# An antibody Fv against a C40 family peptidase

The target is a C40 family peptidase from Promicromonosporaceae.

Target sequence: MPYVFGSSNPAVGLDCSGLVVHVFRHLGVSLPHQSTRIRDSARTVRISRSEARPGDIIWSPGHVSIYLGGGRQIEATRPGGWRVRTANIWQSNPMFLRVV

Starting Fv, with each chain (H: heavy, L: light) numbered sequentially: VH: EVQLVESGGGLMRPGGSLKLSCAASGFTFSSYDMSWVRQTPEKRLEWVAYIADDGKVTYYADTEKGRFTISRDNAKNTLYLQLSSLKIEDTAMYYCVRESNKPFFYDYWGQGTSVTVSS VL: DIKMTQSPSSMYASLGERVTFTCKASQDVDFLLSWFQQRPGKSPKTLIYRASSLEDGVPSRFSGSGSGQDYSLTISSLEYEDMGVYFCLQLFSFPDTFGGGTKLELK

Predicted starting complex, target first:
């Protein structure tokens, strides 16, 4: 079934890493389905915030999202019932990762 | 100042019904997910129910119970919990909690309202 | 459901002591763990969220650590106002589940 941005996703077990895995699978990249394993994956490298660009991954403890540029991100998190949303970067010490 | 004030608790017999309210102030209520958490006489904390900021998504701790209904009225800045078919084991202090939208924690707890179910 | 286990159920400590609380999850909760303090007769108050982040207004003597299934809360130097019960909570998946709590009493 097609995945619809902006809708509630009540599926138990879908976490923020599920969104990232899903998006990158459509780009032909396989990432692990767990936020910390994405950070530690051979397919990602840490980059500085100043070098970050739209499409890079934002990691923090327990969370991953996709950077949109301009201090914005797209995420699937608990607020709003696990719906996919855009938001300002709220993480205090985010790590930026580039898929290689 | 964020405030969460619960009300509607009381002494009930088994099989009764009760509607708890939580009046919210000091923040934009419609921007926050909310939960109910209860504390038993044994001091165990048990999550009861969750409702998303727009009211369209809910989750319950034991969906087979079917006895509780969480709801919200964003125009009145009020969260509700309808308790039905009450049992002695529902005796607890019921807390309204606000969920942070820097996600994955409760950032404010109410003062609680007491529900006692006894024959 | 993810079971959260806290040990011991109670402890006694002196002012100025370093105190460590532990919490074990039945499965990996990926840092999505909070610590709460409940003082006698009061509602719970969040101290630590996402394993190690300190909530605003919480004294810096509190710290959180851990990963996977194993998490800790530490008070570096115990003060009089730290008496109460300490709970952990996982928010990795519904249903949200709490540990049983550890009661801290001052000598």
């Amino acid at each position: 079934m097609p995945y619809v941005f902006g809708s509630s996703n009540p599926a138990v077990g879908l976490d923020c890493s599920g969104l990232v895995v899903h998006v990158f699978r459509h780009l032909g990249v396989s990432l692990p389905h767990q936020s910390t394993r994405i950070r530690d994956s051979a397919r990602t490298v840490r980059i500085s915030r100043s070098e970050a660009r739209p499409g890079d991954i934002i990691w923090s403890p327990g969370h991953v999202s996709i950077y949109l540029g301009g201090g914005r991100q797209i995420e699937a998190t608990r607020p709003g019932g696990w719906r996919v949303r855009t938001a300002n970067i709220w993480q205090s010490n985010p790590m930026f990762l580039r898929v290689v | 100042e964020v405030q969460l004030v619960e009300s509607g608790g009381g002494l009930m017999r088994p099989g009764g019904s009760l509607k708890l309210s939580c009046a919210a102030s000091g923040f934009t209520f419609s921007s926050y997910d909310m939960s109910w958490v209860r504390q038993t006489p044994e001091k165990r904390l048990e999550w009861v129910a969750y409702i998303a900021d727009d009211g369209k998504v809910t989750y319950y701790a034991d969906t087979e119970k079917g006895r509780f209904t969480i709801s919200r009225d964003n125009a009145k800045n009020t969260l509700y919990l309808q308790l039905s078919s009450l049992k002695i084991e529902d005796t607890a202090m019921y807390y309204c909690v606000r969920e942070s939208n820097k996600p994955f924690f409760y950032d404010y707890w109410g003062q609680g309202t007491s529900v006692t179910v006894s024959s | 459901d993810i079971k959260m286990t806290q040990s011991p159920s109670s402890m006694y400590a002196s002012l100025g002591e370093r105190v460590t609380f532990t919490c074990k999850a039945s499965q990996d909760v990926d840092f999505l763990l909070s610590w709460f303090q409940q003082r006698p007769g009061k509602s719970p108050k969040t101290l630590i969220y996402r394993a190690s982040s300190l909530e605003d207004g919480v004294p810096s003597r509190f710290s959180g650590s851990g990963s996977g299934q194993d998490y800790s809360l530490t008070i570096s130097s115990l003060e009089y106002e730290d008496m109460g019960v300490y709970f952990c909570l996982q928010l990795f998946s519904f249903p949200d589940t709490f540990g049983g709590g550890t009661k801290l009493e001052l000598k």

Every structure and every effect on binding described here is a computer prediction, not a measurement.

## Around the target's Arg78

Step 1. L:Phe94 in CDR-L3 packs against the target's Arg78 (residues without a prefix are the target's). What is the predicted binding outcome of L:F94D?

Result: No meaningful shift, so the starting design remains the incumbent, the best so far. The aspartate lies against Trp82 and forms no salt bridge with Arg78. Contacts gained and lost elsewhere may cancel.

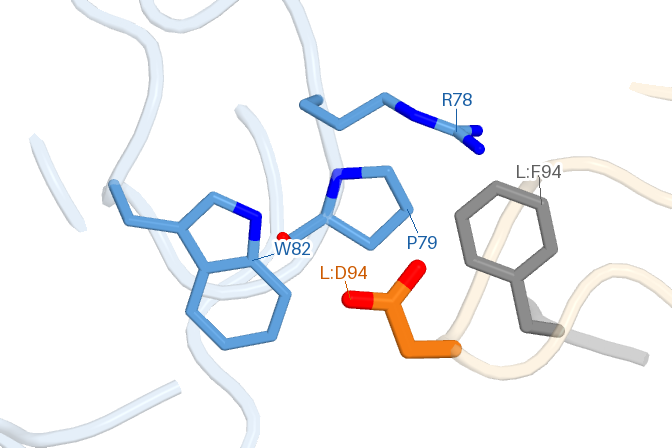
L:F94D near Arg78, Pro79 and Trp82, with the old side chain gray, the new one orange and target residues blue. Throughout, dashed lines are the polar contacts of just the one model drawn; the discussion ignores those that don't recur across predictions.

Step 2. H:Ser35 in CDR-H1 only grazes Arg78. What net effect on binding is expected from H:S35N?

Result: No net effect is predicted, and the incumbent stays. Asparagine also only grazes Arg78, so the position seems peripheral.

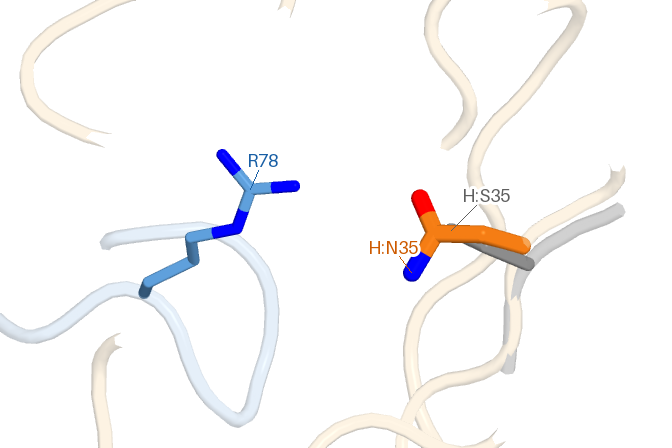
H:S35N near Arg78.

## CDR-H3 and neighbouring loops

Step 3. H:Pro103 in CDR-H3 rests on Thr77, Pro79 and Trp90. Is H:P103S a gain, a loss or neutral for predicted binding?

Result: A gain, and this becomes the incumbent. Serine itself makes little contact, but H:Phe104 reaches Trp90 and H:Asp53 forms a salt bridge with Arg85. Removing proline's backbone constraint may let the loop settle better.

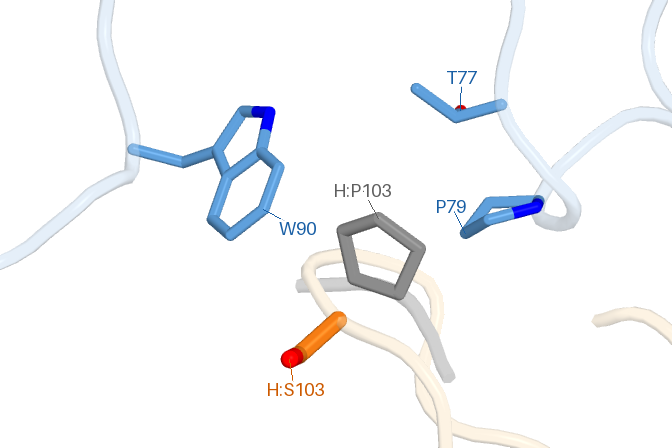
H:P103S beside Thr77, Pro79 and Trp90.

Step 4. L:Ser93 in CDR-L3 sits against Phe5. Does L:S93K damage modelled binding?

Result: It doesn't; predicted binding is stable, and the incumbent stays. Lysine gives up Phe5 and just brushes Ala11, which suggests the serine's contact contributes little.

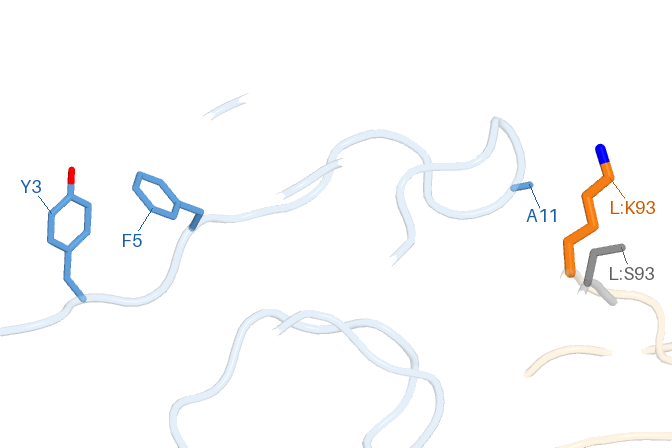
L:S93K with Tyr3, Phe5 and Ala11.

Step 5. H:Asp33 in CDR-H1 packs on Pro79 and hydrogen-bonds to the Gly80 backbone, while L:Leu32 in CDR-L1 covers Gly62. What would you expect H:D33Q with L:L32V to do to binding strength?

Result: Probably weaken it, so both are dropped. Both packing contacts survive, but the Gly80 bond is lost. A short carboxylate may suit that backbone better than a longer amide, though either change could be responsible.

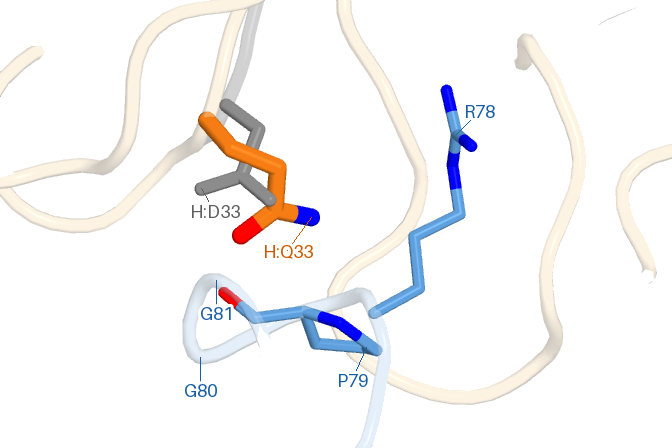
H:D33Q beside Arg78, Pro79, Gly80 and Gly81.

Step 6. H:Lys102 in CDR-H3 lightly touches Pro79 and Trp90. Is H:K102V predicted to weaken or strengthen the association?

Result: Neither, and the incumbent stays. Valine packs on Trp90 while H:Phe104 leaves it, apparently trading one hydrophobic contact for another.

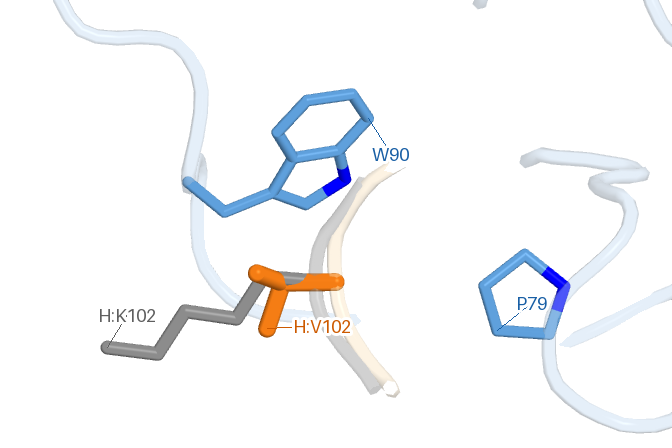
H:K102V near Pro79 and Trp90.

Step 7. H:Phe104 in CDR-H3 contacts His63, Thr77, Arg78, Trp82 and Trp90. What is the computed binding outcome of H:F104G?

Result: An improvement, giving a new incumbent. Glycine makes only faint contacts, but the pose shifts: H:Tyr50 packs on Arg78 and Trp82, and H:Tyr59 also reaches Trp82. Despite its many contacts, the bulky ring may have obstructed a better fit.

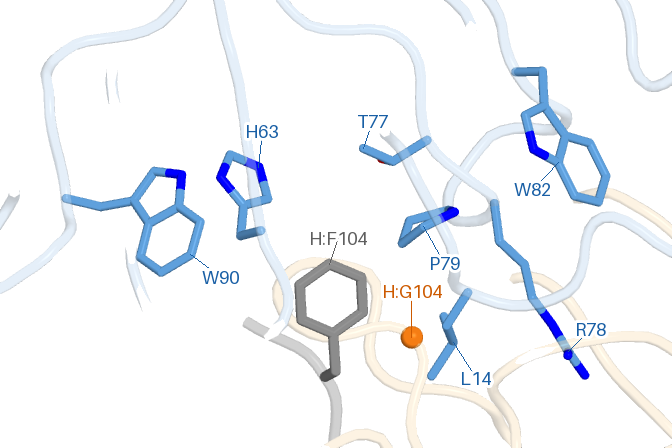
H:F104G among His63, Thr77, Arg78, Trp82 and Trp90.

## CDR-L3 and CDR-L2

Step 8. L:Phe94 now lies against Gly13, Arg78 and Trp82. What is the predicted net effect when the incumbent takes L:F94R?

Result: A net loss in predicted binding, so the change is set aside. The new arginine sits close to Arg78, and H:Tyr50 loses its packing and hydrogen bond there. Repulsion between like charges is a plausible cause in this pose.

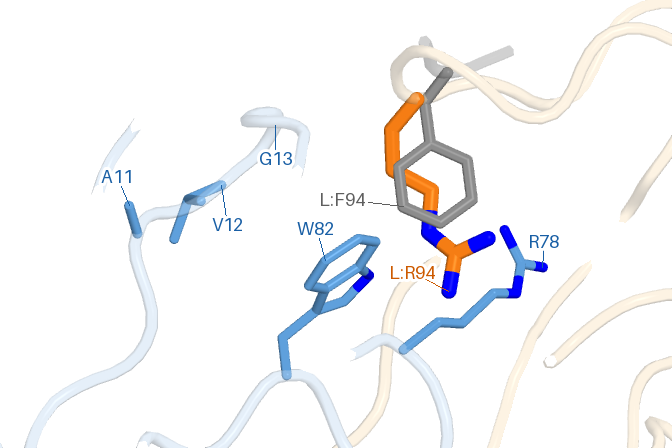
L:F94R with Gly13, Arg78 and Trp82.

Step 9. L:Phe92 in CDR-L3 packs against Asp15 and Gln34. Would you label L:F92G a gain, a loss or neutral for modelled binding?

Result: Neutral, and the incumbent stays. Glycine only skims Val12 through Asp15, and L:Phe94 loses Arg78 and Trp82. New backbone hydrogen bonds from H:Asn101 and H:Lys102 to Arg85 may compensate.

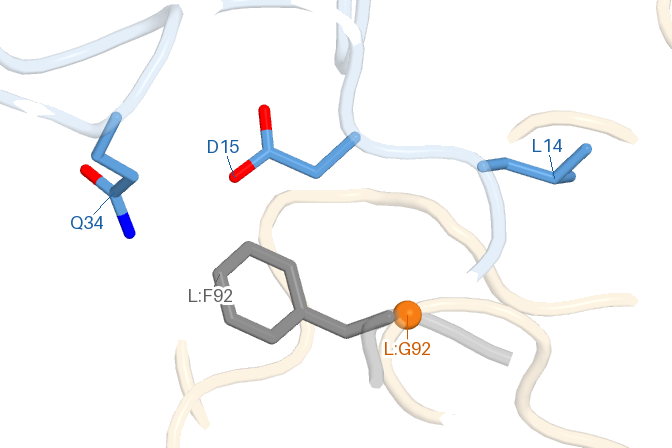
L:F92G near Leu14, Asp15 and Gln34.

Step 10. L:Arg50 in CDR-L2 grazes Pro61, Gly62 and Trp90, and L:Phe94 still contacts Gly13, Arg78 and Trp82. Does L:R50P with L:F94R damage predicted binding?

Result: It doesn't; predicted binding improves, and both changes enter the incumbent. Proline only brushes Pro61, but the pose shifts. L:Arg94 now packs on Trp82, where a cation can suit an aromatic ring, and the H:Asn101 and H:Lys102 backbones bond to Arg85.

Because L:F94R alone loses on the same background, L:R50P appears to make the difference, perhaps by allowing a pose that eases the repulsion from Arg78. Whether it would help alone is untested.

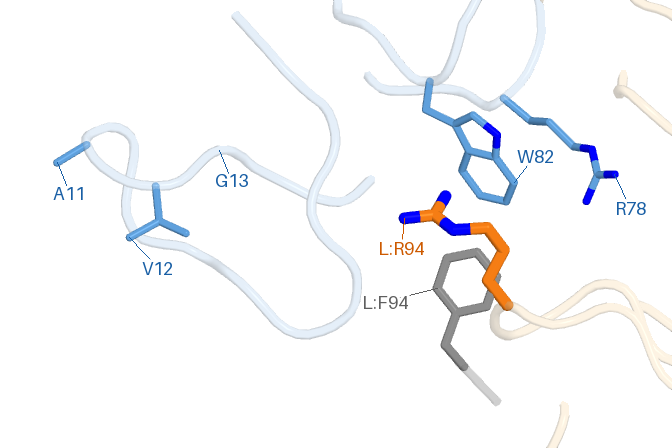
L:F94R with Gly13, Arg78 and Trp82.

Step 11. L:Ser52 in CDR-L2 has no lasting contact with the target. What, if anything, would you expect L:S52I to do to binding?

Result: Probably weaken it, so the incumbent stays. Isoleucine reaches Pro61, but H:Tyr50 loses Trp82, H:Val57 loses Gly81, and L:Asp30 loses its backbone bond to Gly62. The added contact may pull the Fv out of a better alignment.

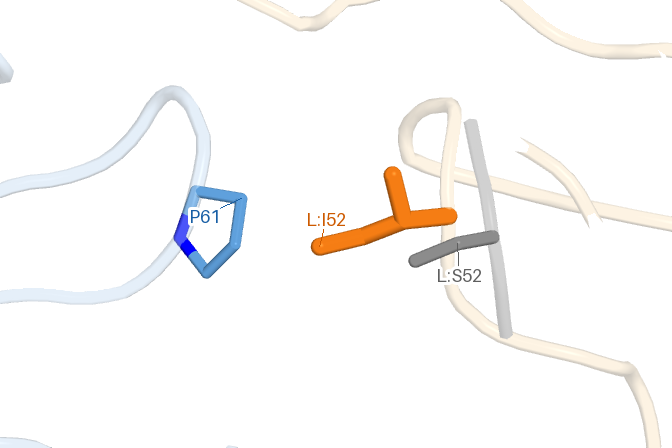
L:S52I beside Pro61.

Step 12. L:Glu55 in CDR-L2 makes no consistent target contact. Does L:E55K weaken or strengthen the modelled association?

Result: It does neither, and is not kept. Lysine also stays clear of the target, which likely explains why reversing the charge is tolerated.

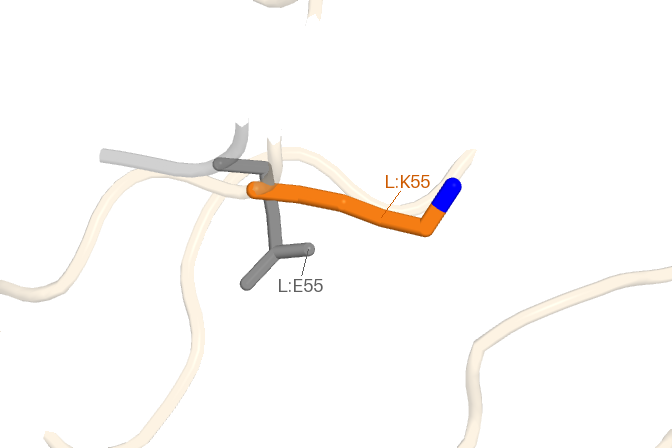
L:E55K, with no target residue close enough to draw.

## CDR-L1 and its neighbours

Step 13. L:Leu32 packs on Gly62, and L:Leu91 in CDR-L3 just reaches Arg78. What is the predicted binding outcome of L:L32Y with L:L91R?

Result: A large reduction, and both are discarded. No reliable bound arrangement emerges, so new contacts cannot be read. Tyrosine might crowd Gly62, or arginine might repel Arg78, but the two effects cannot be separated.

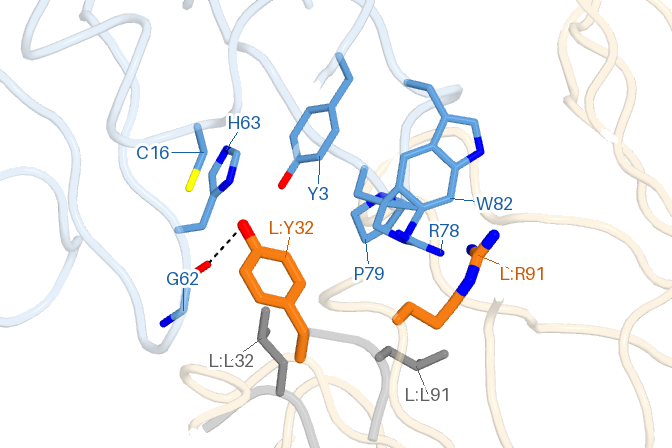
L:L32Y and L:L91R with Gly62, His63, Arg78 and Trp82.

Step 14. L:Asp30 in CDR-L1 hydrogen-bonds to Gln34, Ser35 and Thr36, and its backbone bonds to that of Gly62. What net effect on binding is expected from L:D30N?

Result: A predicted net loss, so aspartate stays. Asparagine keeps the first three partners and adds Asp15, but the Gly62 bond goes, and H:Tyr50 and H:Tyr59 both leave Trp82. Ser35 and Thr36 lie in a helix, and their polar groups may hold a charged acceptor more firmly than a neutral amide.

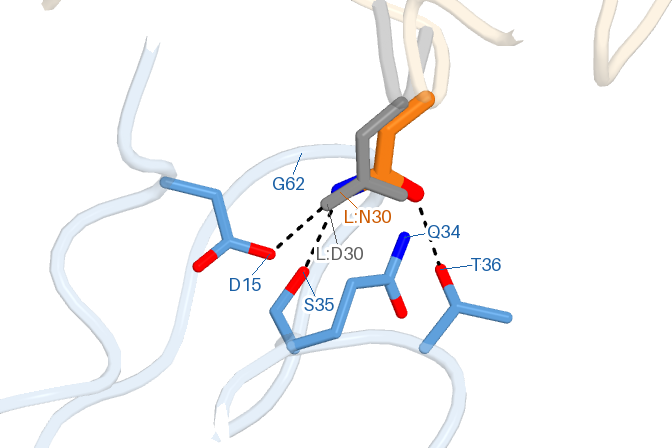
L:D30N with Asp15, Gln34, Ser35, Thr36 and Gly62.

Step 15. L:Phe31 in CDR-L1 packs against Pro61. Is L:F31T a gain, a loss or neutral for computed binding?

Result: A large loss, and the incumbent stays. Threonine hydrogen-bonds to the Gly62 backbone, while L:Asp30 loses its own bond there. Aromatic rings pack well against proline, and a small polar side chain probably cannot replace that surface.

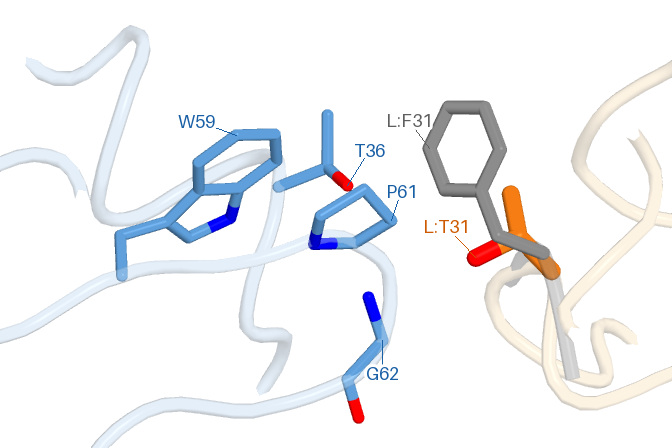
L:F31T among Thr36, Trp59, Pro61 and Gly62.

Step 16. L:Ser52 has no stable contact, and L:Phe92 now rests on Phe5. Does L:S52I with L:F92G damage predicted binding?

Result: It doesn't; predicted binding is stable, and the incumbent stays. Isoleucine again reaches Pro61, while glycine only brushes Tyr3, Phe5 and Trp82. L:F92G seems to offset the cost of L:S52I seen in step 11, perhaps by leaving room for H:Tyr50 to stay on Trp82 and H:Val57 on Gly81.

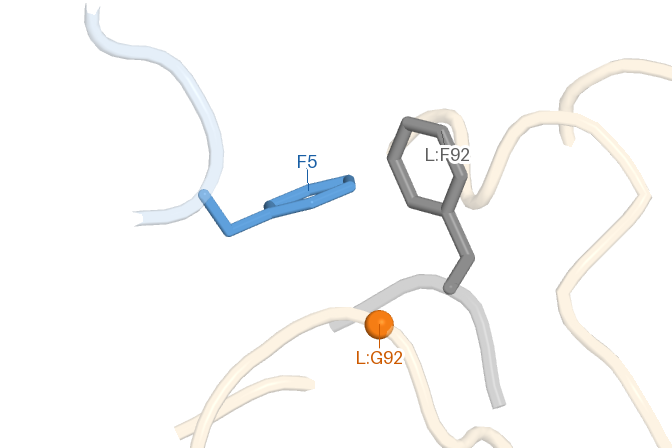
L:F92G beside Phe5.

## The whole interface

The best design is the incumbent from step 10, carrying H:P103S, H:F104G, L:R50P and L:F94R. It is predicted to bind far better than the starting Fv, with moderate confidence in the modelled interface.

Final sequence: VH: EVQLVESGGGLMRPGGSLKLSCAASGFTFSSYDMSWVRQTPEKRLEWVAYIADDGKVTYYADTEKGRFTISRDNAKNTLYLQLSSLKIEDTAMYYCVRESNKSGFYDYWGQGTSVTVSS VL: DIKMTQSPSSMYASLGERVTFTCKASQDVDFLLSWFQQRPGKSPKTLIYPASSLEDGVPSRFSGSGSGQDYSLTISSLEYEDMGVYFCLQLFSRPDTFGGGTKLELK

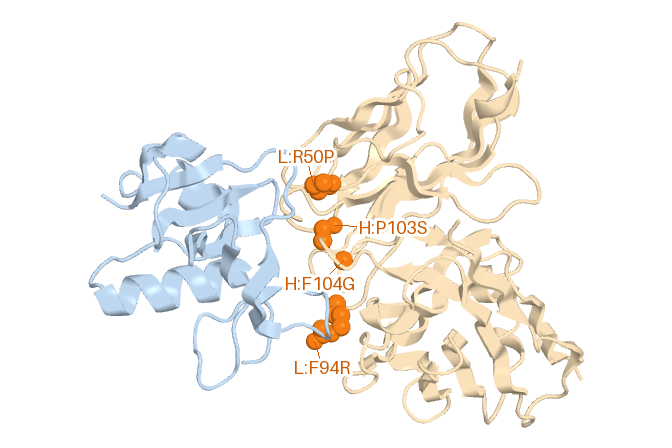
The final complex, with the target pale blue, the binder pale orange and side chains that differ from the start as orange spheres.

## What the target wants

On the light chain, the predictions favor an aromatic ring at L:31 against Pro61 and a carboxylate at L:30 for Gln34, Ser35 and Thr36. These are the best-supported requirements, since a single change at either lowers predicted binding.

Around the Arg78 to Trp82 loop, the favored design places H:Glu99 and L:Asp96 in salt bridges with Arg78, and H:Tyr50, H:Tyr59 and L:Arg94 against Trp82. The two acids and two tyrosines are never varied, so their importance is inferred from contacts. H:Asp33 at Gly80 and L:Leu32 at Gly62 look worth keeping, though they are changed only in pairs.

In CDR-H3, the predictions favor small residues at H:103 and H:104, in a loop whose backbone bonds to Arg78 and Arg85. Arginine at L:94 is favored only alongside L:Pro50. H:35, H:102, L:55, L:92 and L:93 tolerate the changes tried.

The predictions argue against positive charge close to Arg78, a bulky ring at H:104, combining L:Tyr32 with L:Arg91, and adding isoleucine at L:52 on its own.